# Mutating an antibody Fv against a viral ACB domain

The target is an acyl-CoA-binding (ACB) domain-containing protein from a viral metagenome, possibly represented here by a single domain. Its site is largely helical, with an adjoining loop, and mixes leucines and tyrosines with charged residues.

Target sequence: MELNLEQQFQDYVALIKTKDPLPSDSDLLILYGLYKQSTQGDCNTPQPWSIQLAARARWDAWYKNYGMDRNVAMEKYIEKVNELMDEQNGGQ

Starting Fv: VH: QVQLQQSGDDLVKPGASVKLSCKASGYTFTPYFMDWIKQRPGQGLEWIGRIDLKSGTTYYNEIFKGKATLTVDISSSTAYIQLSSLSSEDSAVYFCAREDSKRRALEYWGQGTSVTVSS VL: DIQMTQSPASLSASVGETVTITCRTSGDIFFILAWYQQKQGKSPQLLVYNADTLLDGVPSRFSGSGSVTQYTLKISSLQPEDFGNYYCQHILYGDGTFGGGTKVEIK

This is the structural model for those sequences.
């Protein structure tokens, strides 16, 4: 583990707040899932009922990363933020 | 200069329905969400739901499913809420608010419409 | 879905005091948290978004902080115009839950 990965991850949590426009709900859920895996590890709560639309969407986004190493989750979070910021800047 | 002008206050009978409007001006009507919020006298804010002003896709607080129906008329830049089967618990001020595209927050609010349900 | 618990429900303070209002959430809301002020008989006004970012034009005596499940609005050096009700809110996907509110009154 590199000494700065945790700091870089936290910097990118702050960076995405500056995106204009803010990411779509779908992309925010992807980031949420990776953030939860990075900070809490594997999903450890019961799956909400499907009628609890927002709770289920958050849970599904977190559970999708089940078994992912926390450092890998941080790296994937950073990568996703870079992709989203590249879309804002035209990609190249 | 962004303005959300809501329809006038209503006095209605139990069991009736009411349709409230929120007309937007001073900005491009899409691509935003319009949120609706209930506030009973002396009480806090309750989120009813939101509607995607471009697609018409709706999201509701579970407790308002079956009570509230959100719609939009893009051509008139107007969002609507219909409240059905009114009872005394529905007496409240109803706000519309535009969800900020940058912030996931409600930057612009209508003035509110008071609905009073009486026998 | 997410439940929002504000504390205190009310507080009394004098002009010039510093107060803190807390919003606790039933689950991690990332950073997607807003604070509003509502004066009696008026529509709410946005103060803070993304937990800690002040809306342009809001006085710098307001500040937001927090993460995960605990968020705080701090009002430094209260002014007469700051008395009123304060609400937190989270909006993501099908959730737009408000906190129960905090009434800030003059002592």
């Amino acid at each position: 583990m590199e000494l700065n990965l945790e700091q870089q991850f936290q910097d990118y949590v702050a960076l995405i707040k500056t995106k204009d426009p803010l990411p779509s709900d779908s992309d925010l859920l992807i980031l949420y899932g990776l953030y939860k895996q990075s900070t809490q590890g594997d999903c450890n709560t019961p799956q909400p009922w499907s009628i609890q639309l927002a709770a289920r969407a958050r849970w599904d986004a977190w559970y999708k990363n089940y078994g992912m190493d926390r450092n890998v989750a941080m790296e994937k979070y950073i990568e996703k933020v870079n992709e989203l910021m590249d879309e804002q800047n035209g990609g190249q | 200069q962004v303005q959300l002008q809501q329809s006038g206050d209503d006095l209605v009978k139990p069991g009736a329905s009411v349709k409230l409007s929120c007309k937007a001006s001073g900005y491009t009507f899409t691509p935003y969400f319009m949120d609706w919020i209930k506030q009973r006298p002396g009480q806090g804010l309750e989120w009813i739901g939101r509607i995607d002003l471009k697609s018409g896709t709706t999201y509701y607080n579970e407790i308002f499913k079956g009570k509230a129906t959100l719609t939009v008329d893009i051509s008139s830049s107007t969002a609507y809420i219909q409240l059905s089967s009114l009872s005394s618990e529905d007496s409240a001020v109803y706000f519309c608010a535009r969800e900020d595209s940058k912030r996931r927050a409600l930057e612009y609010w209508g003035q509110g419409t008071s609905v009073t349900v009486s026998s | 879905d997410i439940q929002m618990t504000q504390s205190p429900a009310s507080l009394s303070a004098s002009v010039g005091e510093t107060v803190t209002i807390t919003c606790r959430t039933s689950g991690d809301i990332f950073f997607i948290l807003a604070w509003y002020q509502q004066k009696q008989g008026k529509s709410p006004q946005l103060l803070v978004y993304n937990a800690d970012t002040l809306l342009d034009g809001v006085p710098s005596r307001f500040s937001g902080s927090g993460s995960v499940t605990q968020y705080t609005l701090k009002i430094s050096s209260l002014q007469p115009e700051d008395f009123g009700n304060y609400y937190c809110q989270h909006i993501l996907y099908g959730d737009g839950t408000f906190g129960g509110g905090t009434k800030v009154e003059i002592k």

Binder residues carry H: or L: for the heavy or light chain, and target residues have no prefix. Numbering is sequential along each chain. All structures and outcomes are computed, with none measured in the laboratory.

Initially, CDR-H3 meets the target around D20 and D25, CDR-L1 lies against I16, L28, Y32 and Y35, CDR-L2 pairs with K17, and CDR-L3 reaches from D25 to R58. Each trial mutates the best design so far, called the reference.

## Trial 1: L:L92F

On this prediction, L:L92F in CDR-L3 would make binding stronger. The leucine rests against D25, whereas phenylalanine reaches L28, L29 and R58, although L:D95 loses contact with A54. Two leucines and an arginine probably suit a hydrophobic ring better than an aspartate suits leucine. The variant becomes the reference.

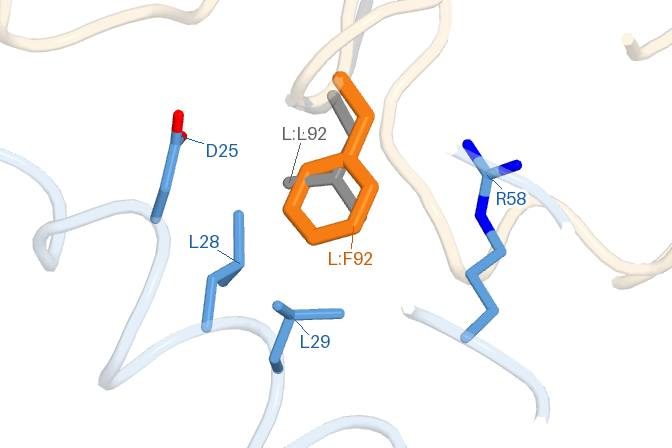
L:L92F, with the old side chain gray, the new one orange, and target residues D25, L28, L29 and R58 blue. In every panel, a dashed line is a polar contact in that particular model; the text counts only contacts that most of the models share.

## Trial 2: L:F31W

Benchmarked against the reference, L:F31W in CDR-L1 ranks about equally for predicted binding. Tryptophan keeps the packing against I16 and K17 and extends to L22. The position appears to accommodate a larger ring without profiting from it, and phenylalanine stays.

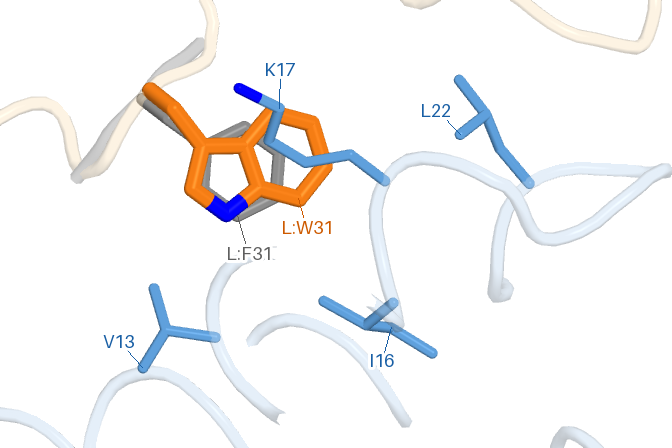
L:F31W beside target residues V13, I16, K17 and L22.

## Trial 3: H:S101K/L:F30S/L:Y93S

With H:S101K/L:F30S/L:Y93S in place, the Fv is expected to bind far worse. In the reference, H:S101 in CDR-H3 only grazes L22, but L:F30 in CDR-L1 sits against Y32, Y35 and Y77, and L:Y93 in CDR-L3 against D25, L29, L53 and A57. The variant cannot be placed reliably, so its contacts are unknown. Replacing both rings with small polar serines is a likely cause, though the lysine may contribute. None of the mutations is kept.

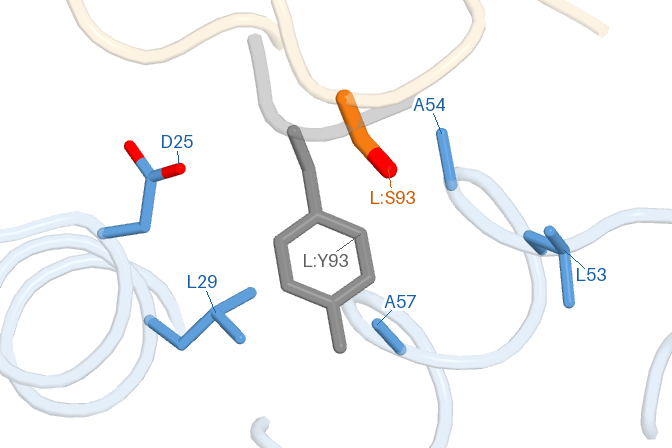
L:Y93S with target residues D25, L29, L53, A54 and A57.

## Trial 4: L:D28G/L:F30L/L:Y93F

The prediction is that L:D28G/L:F30L/L:Y93F would make binding much weaker. Glycine cannot form the salt bridge from L:D28 in CDR-L1 to K36, leucine removes the ring facing the target's tyrosines, and phenylalanine drops the hydroxyl of L:Y93. No dependable complex emerges, and these effects cannot be separated. The reference stands.

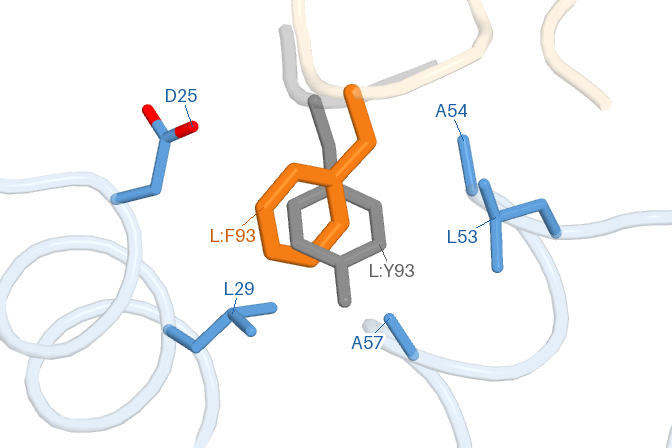
L:Y93F with target residues D25, L29, L53, A54 and A57.

## Trial 5: H:K102H

The CDR-H3 variant H:K102H ranks roughly level with the reference for computed binding. Histidine stays against P21 but exchanges lysine's salt bridge to D20 for a hydrogen bond between its own backbone and that of L22. Elsewhere, L:Y93 leaves L29. The salt bridge seems replaceable, but the mutation is not adopted.

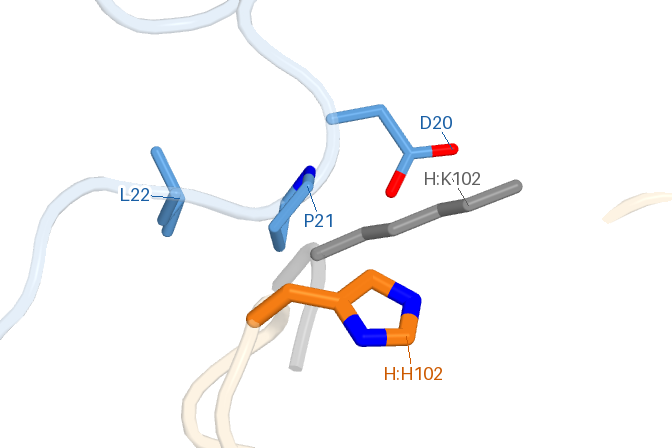
H:K102H beside target residues D20, P21 and L22.

## Trial 6: H:K102R/L:A51I/L:Y93L

Carrying H:K102R/L:A51I/L:Y93L, the Fv is predicted to bind better. Arginine retains P21 and replaces the D20 salt bridge with a hydrogen bond to the L22 backbone. Position L:51 in CDR-L2 makes no persistent contact before or after. L:L93 covers a smaller, nonpolar patch, L53 and A54, while L:D28 gains Y32 and L:F92 trades R58 for D25. A ring at L:93 is apparently unnecessary, although no single mutation can be credited. All three enter the reference.

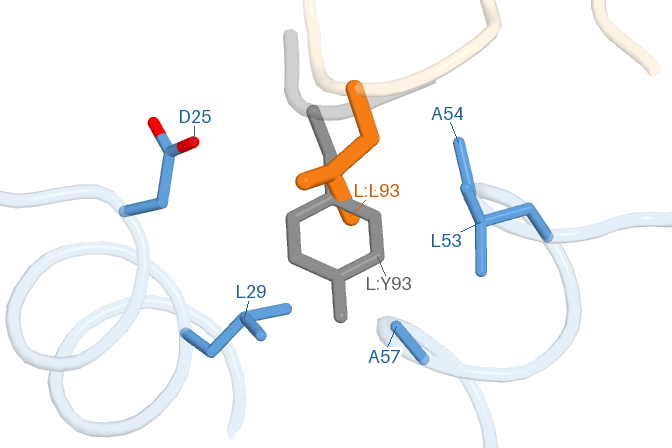
L:Y93L among target residues D25, L29, L53, A54 and A57.

## Trial 7: L:D52V

As modelled, L:D52V in CDR-L2 would weaken binding. Aspartate forms a salt bridge with K17, whereas valine finds no lasting partner. L:N50 gains contact with L22, and L:D28 loses its packing against K36. The missing charge pair is the simplest explanation, and aspartate is retained.

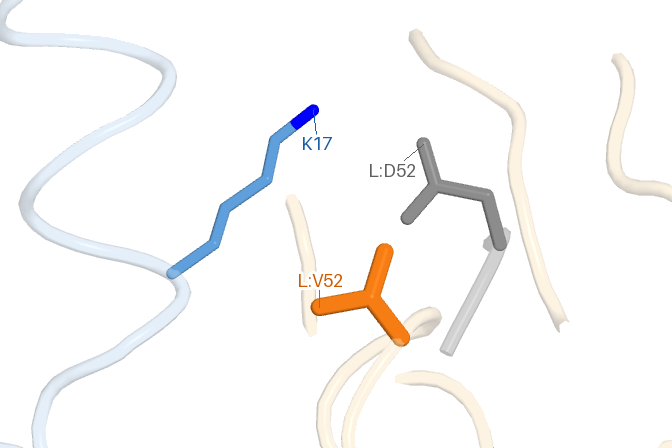
L:D52V with target residue K17.

## Trial 8: H:S101T/L:F31G/L:G94S

Against the reference, H:S101T/L:F31G/L:G94S ranks far lower for predicted binding. Beforehand, H:S101 only brushes P21 and L22, as L:G94 in CDR-L3 does L53 and A54, while L:F31 lies against I16, K17, L22 and L28. Losing that ring is the likeliest cause, but the variant's placement is uncertain and the other mutations could alter loop shape. The set is discarded.

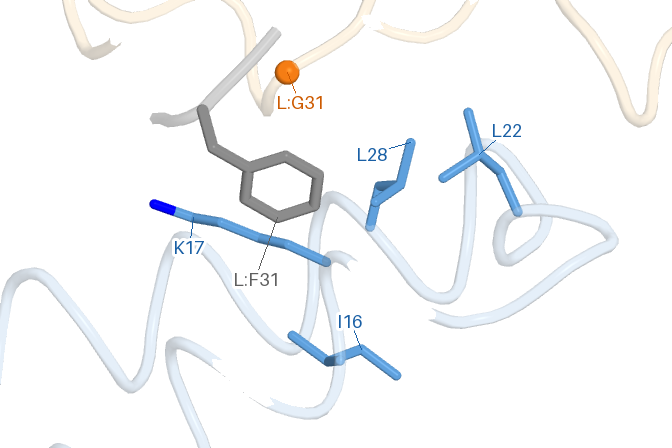
L:F31G with target residues I16, K17, L22 and L28.

## Trial 9: L:D95Q

With L:D95Q in CDR-L3, the Fv is expected to bind about as well as before. Aspartate touches A54 and pairs with R58, while glutamine holds no stable contact. Meanwhile, L:I2 meets R58, and L:L93 gains L29 and a backbone hydrogen bond to D25, though it and H:Y59 both leave L53. These shifts may offset one another. The reference is unchanged.

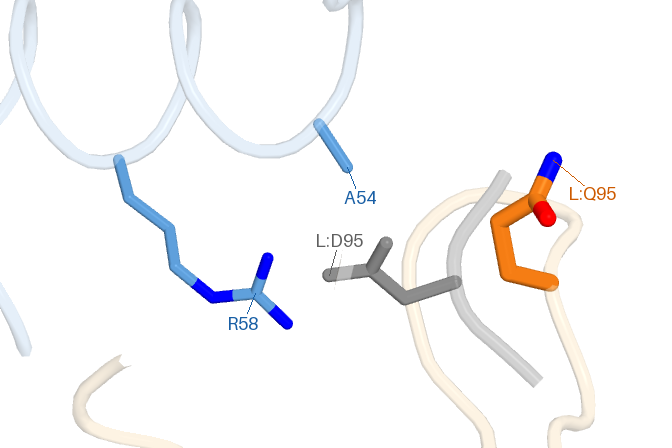
L:D95Q beside target residues A54 and R58.

## Trial 10: H:S101N/L:F30Y/L:G96V

On this prediction, H:S101N/L:F30Y/L:G96V would strengthen binding. Where serine hardly reaches the target loop, H:N101 hydrogen-bonds to D20 and packs against D20 and P21. L:Y30 keeps L31, Y32 and Y35, adds L28, and turns packing with Y77 into a hydrogen bond. Position L:96 in CDR-L3 has no consistent contact in either form.

Elsewhere, L:N50 engages K17, L:F92 trades L28 for A54, and H:Y59 and L:L93 release L53. The new amide and hydroxyl plausibly help by finding polar partners, though neither is tested alone. This variant becomes the reference.

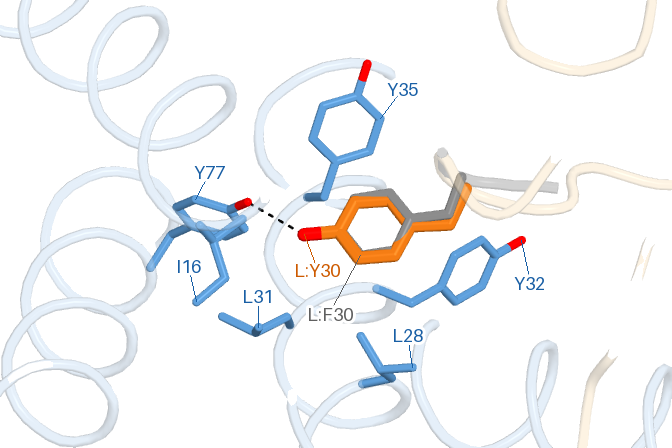
L:F30Y among target residues L28, L31, Y32, Y35 and Y77.

## Trial 11: L:N50W

Compared with the reference, L:N50W in CDR-L2 ranks far lower for computed binding. Asparagine packs against K17 and hydrogen-bonds with it, drawing on the backbones of both residues. Tryptophan touches K17 and L22 without those bonds, and L:Y30 loses L28. Bulk seems a poor substitute for this polar fit, so asparagine stays.

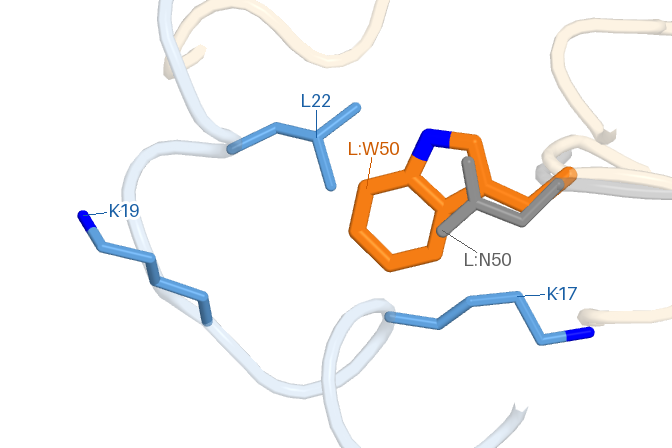
L:N50W beside target residues K17, K19 and L22.

## Trial 12: L:N50R

With L:N50R in place, the Fv is predicted to bind worse. Arginine hydrogen-bonds to the backbones of K17 and K19 and lies against K17 and L22, but the bond from the binder's own backbone disappears. H:R102 gains S24, and L:Y30 again loses L28. Retaining some hydrogen bonding may explain why the penalty is milder than with tryptophan. The mutation is not kept.

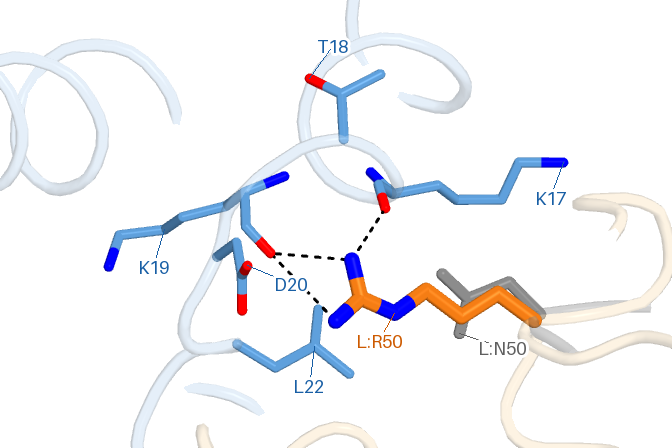
L:N50R beside target residues K17, T18, K19, D20 and L22.

## Trial 13: H:R103K/L:I32V/L:F92Y

As computed, H:R103K/L:I32V/L:F92Y would make binding much weaker. Position H:103 in CDR-H3 skims L22 with either residue. In CDR-L1, the shorter valine loses isoleucine's contact with L28, while L:Y92 keeps L29, A54 and R58 but loses D25. H:N101 also detaches from D20 and P21, suggesting that the disturbance spreads beyond the mutated positions. The reference is retained.

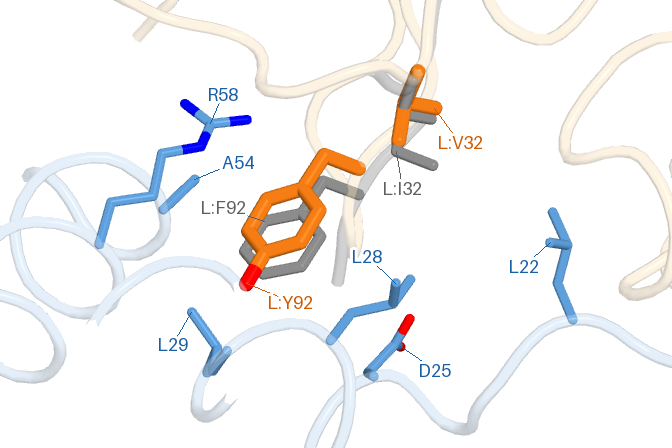
L:F92Y and L:I32V with target residues L22, D25, L28, L29, A54 and R58.

## Trial 14: L:Y30F/L:N50L/L:F92V

Benchmarked against the reference, L:Y30F/L:N50L/L:F92V ranks far lower for predicted binding. L:F30 lacks the Y77 hydrogen bond and the L28 contact, L:L50 touches L22 instead of bonding to K17, and L:V92 retains only R58. H:N101 loses D20 and P21, although H:R102 gains a salt bridge to D20 and H:R104 meets L22. Several losses probably combine, and the set is discarded.

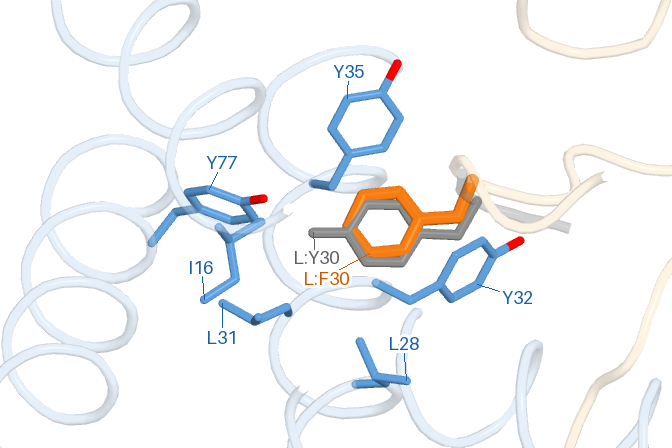
L:Y30F among target residues L28, L31, Y32, Y35 and Y77.

## Trial 15: H:R103H/L:I32V/L:L93M

Carrying H:R103H/L:I32V/L:L93M, the Fv is expected to bind worse. Histidine, like arginine, only grazes L22. Methionine preserves leucine's contacts with D25 and A54 and adds A57, but valine scarcely reaches L28. H:N101 again lets go of D20 and P21, while H:R102 settles against D20. The mutation L:I32V, shared with trial 13, is a reasonable suspect, though both trials also change H:103. The reference stands.

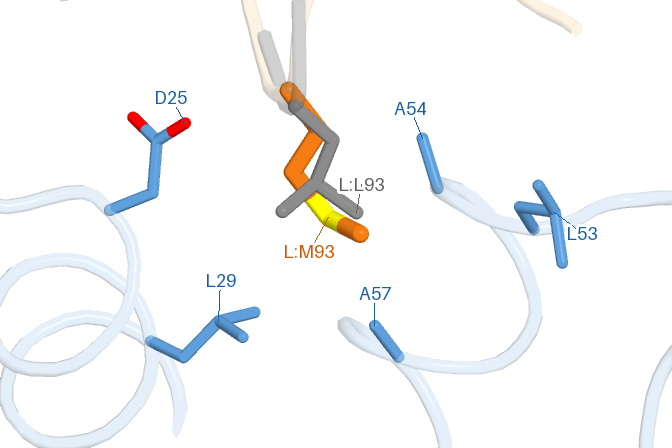
L:L93M among target residues D25, L29, L53, A54 and A57.

## The combined design: H:S101N/H:K102R/L:F30Y/L:A51I/L:L92F/L:Y93L/L:G96V

The best design is that of trial 10, which also carries the mutations of trials 1 and 6. It ranks far above the start for predicted binding, and its interface is modelled with confidence.

Final Fv: VH: QVQLQQSGDDLVKPGASVKLSCKASGYTFTPYFMDWIKQRPGQGLEWIGRIDLKSGTTYYNEIFKGKATLTVDISSSTAYIQLSSLSSEDSAVYFCAREDNRRRALEYWGQGTSVTVSS VL: DIQMTQSPASLSASVGETVTITCRTSGDIYFILAWYQQKQGKSPQLLVYNIDTLLDGVPSRFSGSGSVTQYTLKISSLQPEDFGNYYCQHIFLGDVTFGGGTKVEIK

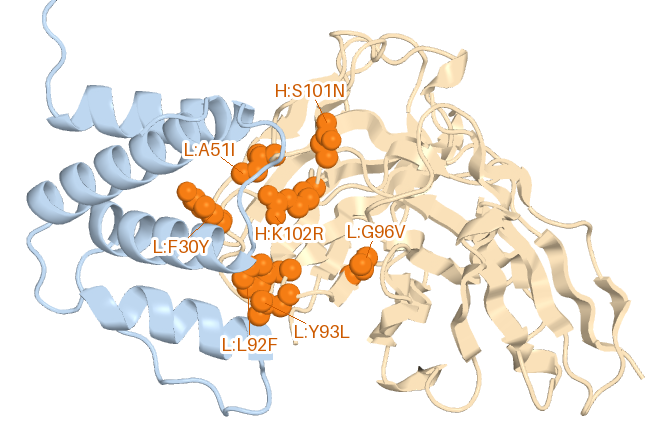
The whole final complex, with the target pale blue, the binder pale orange and the side chains that differ from the start as orange spheres.

The predictions favor a light-chain interface built around aromatic side chains. Tyrosine at L:30 lies against L28, L31, Y32 and Y35 and hydrogen-bonds to Y77. Phenylalanine or tryptophan at L:31 covers I16 and K17, and phenylalanine at L:92, the only gain isolated by a single mutation, meets L29 and R58. Isoleucine at L:32 and leucine at L:93 supply the neighboring packing.

Around this core, they favor specific polar partners: asparagine at L:50 and aspartate at L:52 for K17 and, on less direct evidence, asparagine at H:101 and arginine at H:102 for the loop from D20 to L22. The salt bridges from L:D28 to K36 and H:R104 to D25 persist but are not tested individually, whereas that from L:D95 to R58 appears dispensable.

The predictions argue against bulky residues at L:50 and a nonpolar replacement for the charge at L:52. With the caution due to combined mutations, they also disfavor removing the rings at L:30, L:31 and L:92 or shortening L:I32.